# Mutating an antibody Fv against a LytR/AlgR family response regulator

The target is a LytR/AlgR family response regulator transcription factor from Enterococcus cecorum, possibly a single domain of it.

Target sequence: MDEFVYFKVDDRYIEVHLVNKKDNFLILSRIKDLEQKFVELPFIRCHKSYIISLIQSEKITVTSASLSNQETIPVGRRFYPKL

Starting Fv, numbered sequentially along each chain: VH: EVQLQQSGPELVQPGASVKISCKTSGYTSTSYKVHWVKQSHGKSLEWIGGIDFGDDSTSYKQSFKDKATLTVDKSSSTAYMELNSLTSEDSAVYYCATSVFQYWGQGTLVTVSA VL: DILLTQSPAILSVSPGERVSFSCRASQSVGDNFHWFQQRINGSPRLLIEYTSTLESGIPSRFSGSGSGTDFTLTINSVESEDIADYYCQQLFYKPRTFGSGTKLEIK

Every structure and binding outcome described here is computed, and none is measured.

## Round 1: VH lysine 33 to proline

Put simply, proline here is predicted to make the Fv stick to the target less tightly. It removes a positive charge from CDR-H1 and constrains the backbone. Neither the variant nor its parent, the starting design, can be placed reliably on the target, so contacts cannot explain the loss.

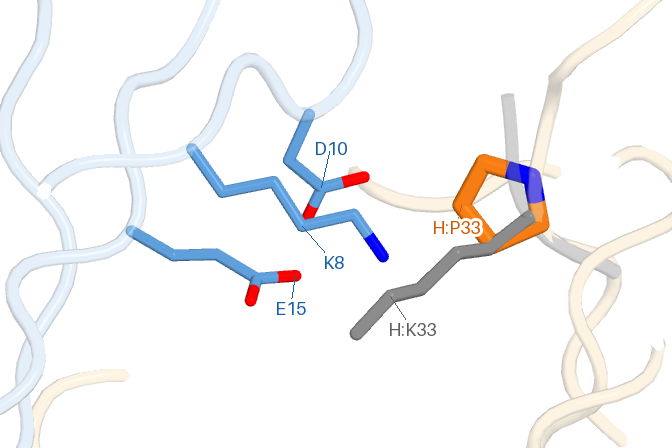
VH lysine 33 to proline near target Lys8, Asp10 and Glu15, with the old side chain gray, the new one orange and target residues blue. Dashes in these pictures mark polar contacts in a single prediction; the text counts only contacts that most of the models share.

## Round 2: VL asparagine 32 to tryptophan, leucine 91 to threonine and lysine 94 to asparagine

This variant's predicted engagement with the target fades. CDR-L1 gains a bulky ring, while CDR-L3 gives up a hydrophobic side chain and a positive charge. The binding mode stays uncertain, and the three effects cannot be separated.

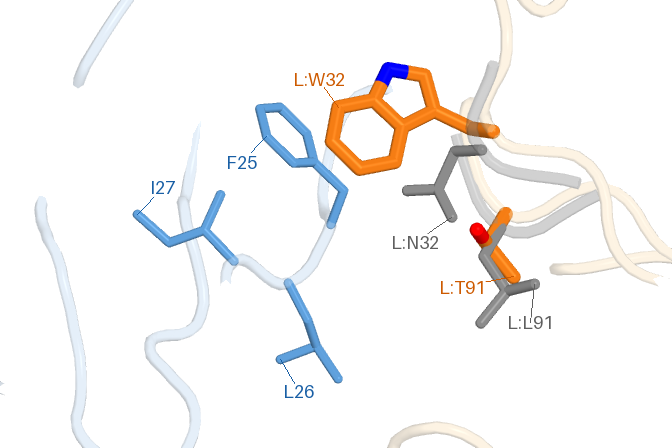
VL asparagine 32 to tryptophan and leucine 91 to threonine, with the parent laid onto the new pose near target Phe25, Leu26 and Ile27.

## Round 3: VH aspartate 52 to phenylalanine and aspartate 55 to glutamate, VL tyrosine 93 to histidine

This variant is expected to bind less tightly than the parent. One CDR-H2 acid becomes aromatic, another lengthens, and a CDR-L3 ring shrinks. There is no dependable model of the complex to show which matters.

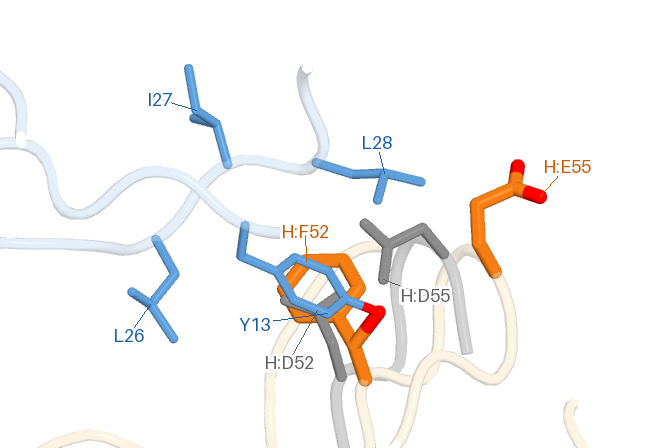
VH aspartate 52 to phenylalanine and aspartate 55 to glutamate, with the parent laid onto the new pose near target Tyr13, Leu26 and Ile27.

## Round 4: VH serine 99 to glutamate, VL phenylalanine 92 to proline and tyrosine 93 to serine

Under these mutations, predicted affinity goes down. CDR-H3 gains a negative charge and CDR-L3 loses two aromatic rings, but the pose remains unresolved and the cause unknown.

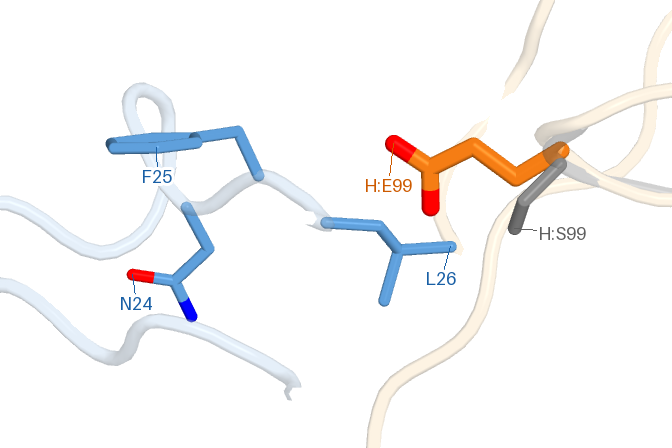
VH serine 99 to glutamate, with the parent laid onto the new pose near target Asn24, Phe25 and Leu26.

## Round 5: VH serine 31 to arginine

With arginine here, modelled binding holds about steady. A long, positive side chain replaces a small hydroxyl group in CDR-H1 without settling where the Fv sits. The parent remains the starting design.

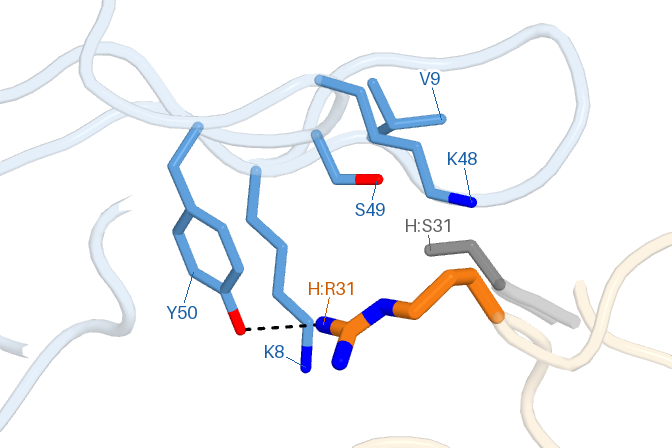
VH serine 31 to arginine near target Lys8, Ser49 and Tyr50.

## Round 6: VH tyrosine 27 to tryptophan, serine 31 to glycine and aspartate 52 to asparagine

Together, these mutations are predicted to loosen the Fv's hold. CDR-H1 gains a larger ring and a more flexible backbone, and CDR-H2 loses a charge. Again, no trustworthy contacts are available to explain the result.

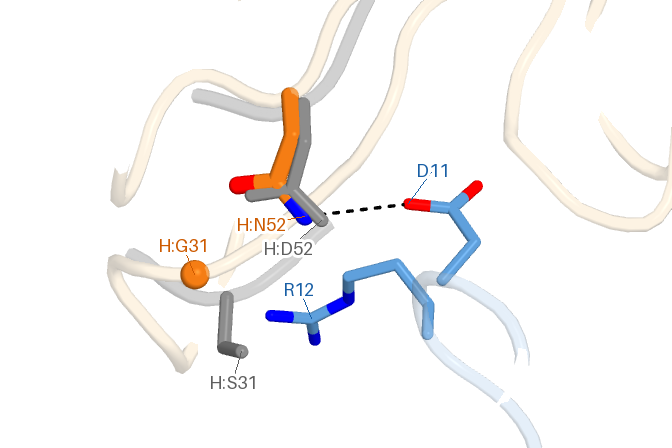
VH serine 31 to glycine and aspartate 52 to asparagine, with the parent laid onto the new pose near target Asp11 and Arg12.

## Round 7: VH serine 99 to asparagine

The asparagine variant's computed engagement weakens. This CDR-H3 position stays polar but grows, so size may matter, although neither design has a pose firm enough to check.

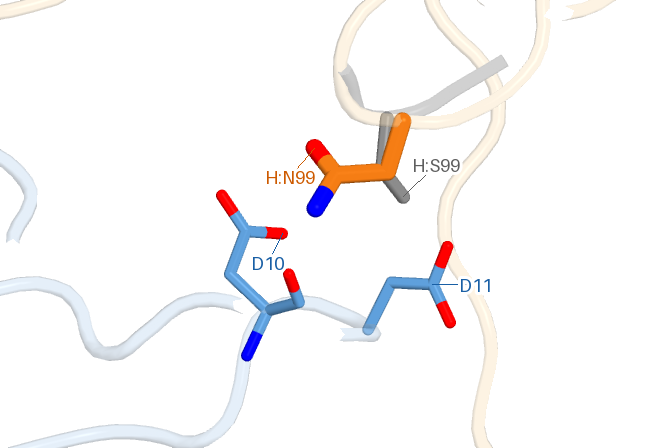
VH serine 99 to asparagine near target Asp10 and Asp11.

## Round 8: VL glutamate 55 to aspartate

The aspartate variant is expected to bind more tightly, and it becomes the parent. The mutation keeps the negative charge in CDR-L2 and shortens the side chain by one carbon. The Fv now takes up a defined pose, yet VL Asp55 makes no lasting contact with the target. Its effect may be indirect, perhaps through the positioning of nearby loops.

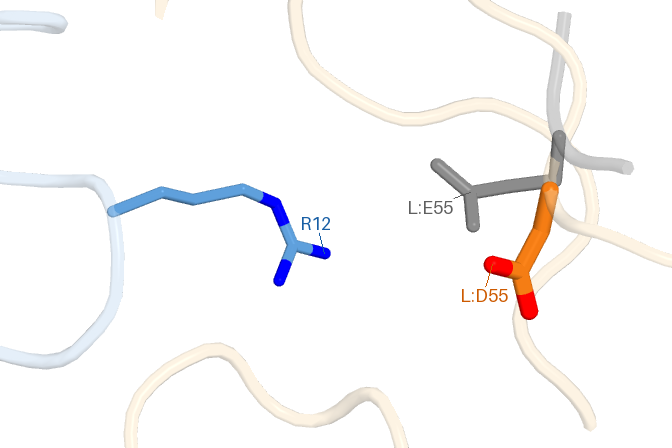
VL glutamate 55 to aspartate near target Arg12.

## Round 9: VH tyrosine 32 to phenylalanine

Under this mutation, predicted affinity is about unchanged, and the parent stays. Neither ring at this CDR-H1 position touches the target consistently, which suggests why the hydroxyl is dispensable.

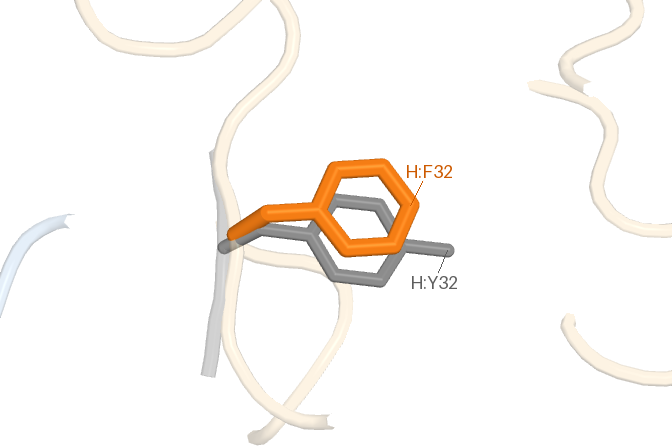
VH tyrosine 32 to phenylalanine, with no target residue close enough to be drawn.

## Round 10: VH valine 100 to glutamine, VL phenylalanine 33 to leucine and aspartate 55 to glutamate

With these mutations, modelled binding deteriorates sharply. In the parent, VH Val100 in CDR-H3 rests against target Tyr13, while VL Phe33 in CDR-L1 and VL Asp55 have no stable target partners. The variant loses its defined pose. Glutamine may be too long beside Tyr13, but the variant also undoes round 8 and shrinks a CDR-L1 side chain, so the loss cannot be assigned to one mutation.

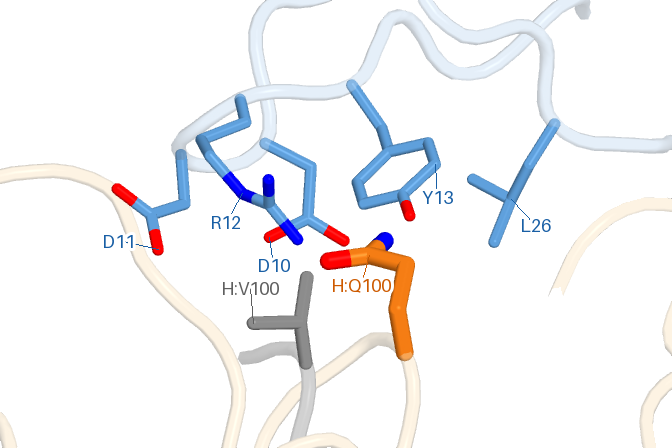
VH valine 100 to glutamine near target Asp11, Tyr13 and Leu26.

## Round 11: VL asparagine 32 to valine, tyrosine 93 to serine and lysine 94 to threonine

This trio is predicted to make the Fv stick far more tightly, and all three mutations pass into the new parent. VL Asn32 only grazes target Tyr13 and Leu26, whereas valine packs against both. A compact hydrophobic group plausibly suits these aromatic and aliphatic strand residues better than an amide does.

In CDR-L3, Tyr93 brushes target Asp23 and Asn24, and Lys94 brushes Asn24. Their replacements do even less here: Ser93 just reaches Asn24, and Thr94 has no persistent contact. Trimming long side chains may let the loop approach the target, but no mutation is tested alone. VL Ser93 also appears in round 4's predicted loss, so it guarantees nothing by itself.

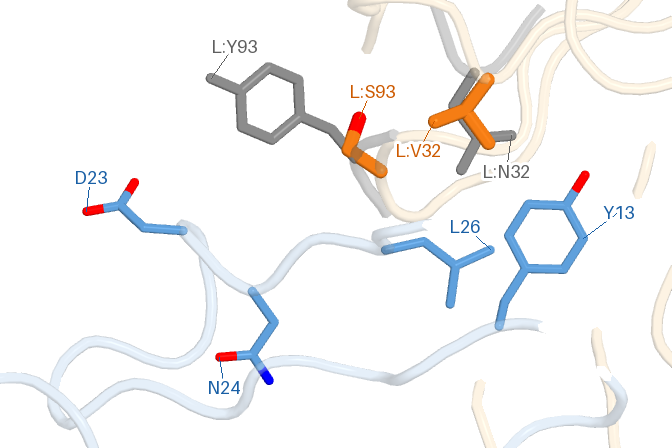
VL asparagine 32 to valine and tyrosine 93 to serine near target Tyr13, Asp23, Asn24 and Leu26.

## Round 12: VH serine 31 to arginine

On this parent, the arginine variant's predicted engagement fades, and serine stays. VH Ser31 lightly touches target Ser49. Arginine packs against Ser49 and Tyr50 and hydrogen-bonds to Tyr50, while VL Thr94 gains a backbone hydrogen bond with target Asn24. However, the arginine also brings its positive charge close to target Lys8, and repulsion may outweigh the added contacts. The same mutation is roughly neutral in round 5, perhaps because that parent has no settled interface to disturb.

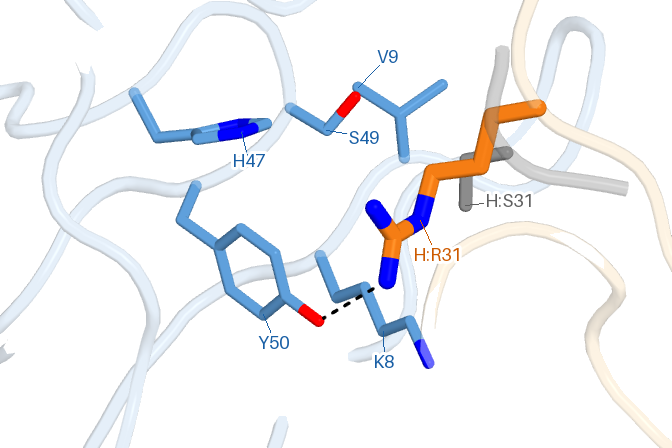
VH serine 31 to arginine near target Lys8, Ser49 and Tyr50.

## Round 13: VH valine 100 to serine

The serine variant is expected to bind more tightly and becomes the parent. VH Val100 packs against target Asp11 and Tyr13; serine keeps only Tyr13, and the pose shifts. CDR-H1 now meets the target's Asp11 loop: VH Tyr27 and Ser29 lie against Asp11, and VH Ser31 forms a backbone-to-backbone hydrogen bond with it.

In exchange, VL Val32 leaves target Leu26, and framework VL Glu49 loses its salt bridge to Arg12 and its hydrogen bond to Tyr13. A smaller side chain may allow the better overall fit. Polarity alone seems an insufficient explanation, since the glutamine-containing variant of round 10 fares poorly.

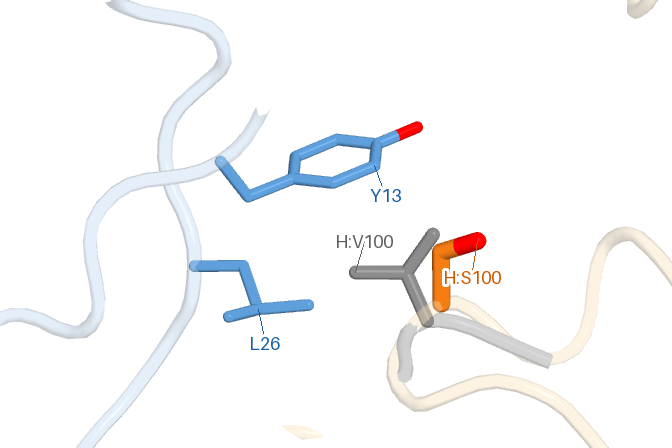
VH valine 100 to serine, with the parent laid onto the new pose near target Tyr13 and Leu26.

## Round 14: VH aspartate 55 to phenylalanine and serine 99 to leucine, VL glutamate 49 to phenylalanine

Under these mutations, predicted affinity falls steeply, and none is kept. VH Asp55 forms a salt bridge with target Lys8 and a hydrogen bond with Tyr50; phenylalanine instead leans on Pro74. VH Ser99 hydrogen-bonds to target Asp10; leucine instead presses against Asp11. VL Phe49 packs on target Arg12, where glutamate has no regular partner.

The pose shifts, restoring VL Val32 to target Tyr13 and Leu26 and adding a hydrogen bond from VL His34 to Tyr13, but CDR-H1 loses round 13's contacts with Asp11. Hydrophobic packing seems a poor substitute for polar partners on this charged surface, though the individual costs are unknown.

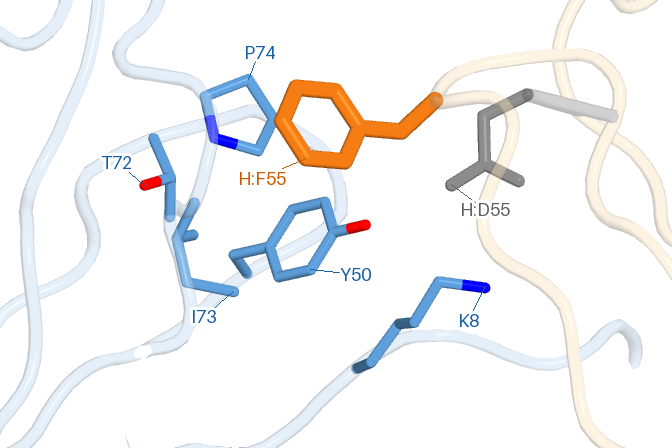
VH aspartate 55 to phenylalanine near target Lys8, Tyr50 and Pro74.

## Round 15: VL glutamate 49 to phenylalanine, phenylalanine 92 to leucine and arginine 96 to threonine

With this set, modelled binding is far weaker, and the parent stays. In its CDR-L3, Phe92 packs against target Leu18, Asp23 and Phe25 and pairs its backbone with Asn24, while Arg96 hydrogen-bonds to both the side chain and backbone of Asn24. The variant can no longer be placed reliably. Leucine offers less surface and threonine less reach, which may undo this anchor. VL Phe49 could also contribute, although the glutamate it replaces is not in steady contact with the target.

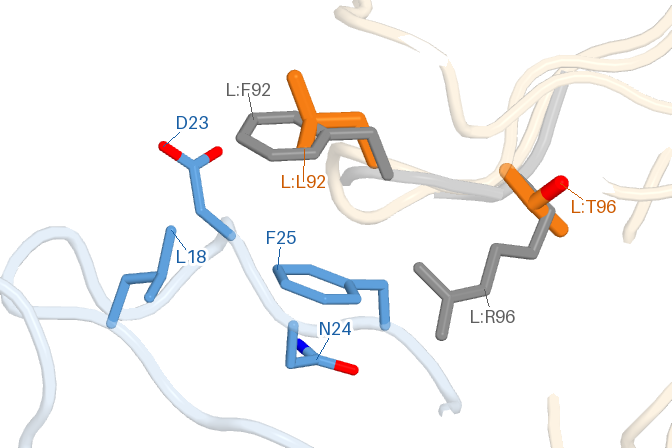
VL phenylalanine 92 to leucine and arginine 96 to threonine, with the variant laid onto the parent's pose near target Leu18, Asp23, Asn24 and Phe25.

## The resulting Fv

The best design comes from round 13 and carries VH Ser100 with VL Val32, Asp55, Ser93 and Thr94. It has a confidently modelled interface and is predicted to bind far better than the starting design.

Final sequences: VH: EVQLQQSGPELVQPGASVKISCKTSGYTSTSYKVHWVKQSHGKSLEWIGGIDFGDDSTSYKQSFKDKATLTVDKSSSTAYMELNSLTSEDSAVYYCATSSFQYWGQGTLVTVSA VL: DILLTQSPAILSVSPGERVSFSCRASQSVGDVFHWFQQRINGSPRLLIEYTSTLDSGIPSRFSGSGSGTDFTLTINSVESEDIADYYCQQLFSTPRTFGSGTKLEIK

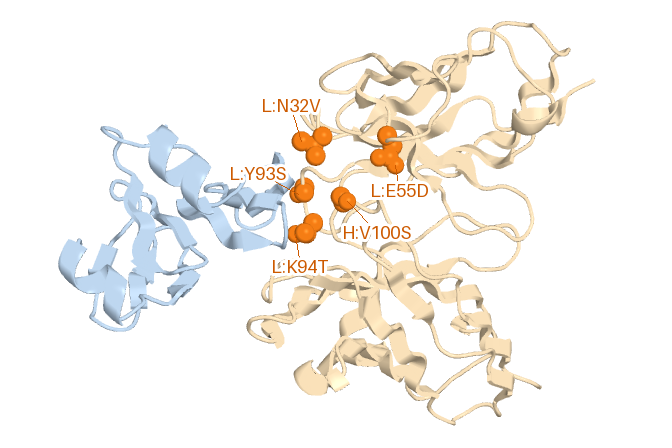
The whole final complex, with the target pale blue, the Fv pale orange and side chains that differ from the start as orange spheres.

## What this target wants from a binder

Along the target's stretch from Lys8 to Glu15, the predictions favor complementary charges and small polar groups. VH Asp52 and Asp55 form salt bridges with Lys8, and VH Ser57 hydrogen-bonds to it. VH Lys33 pairs with Glu15 despite lying near Lys8, VH Ser99 hydrogen-bonds to Asp10, and VH Gln102 to Arg12. A small residue at VH 100, beside Tyr13, appears to let VH Tyr27, Thr28, Ser29 and Ser31 hold Asp11, largely through backbone hydrogen bonds.

Around target Lys22 to Leu26, the predictions favor hydrophobic packing surrounded by hydrogen bonds. Aromatic VL Phe92 covers Leu18 and Phe25, and compact VL Val32 now also rests on Phe25. Small VL Ser93 and Thr94 bond to the Lys22 backbone, long VL Arg96 reaches Asn24, and VL Tyr50 bonds to the Leu26 backbone. VL Asp1 adds a salt bridge with Lys22. Aspartate is favored at VL 55, apparently for indirect reasons.

The predictions discourage arginine at VH 31, near target Lys8, and proline at VH 33. Every variant that enlarges VH Ser99 or replaces VH Asp52, VH Asp55, VL Phe92 or VL Arg96 is also predicted to bind less well, although most of that evidence comes from combined mutations.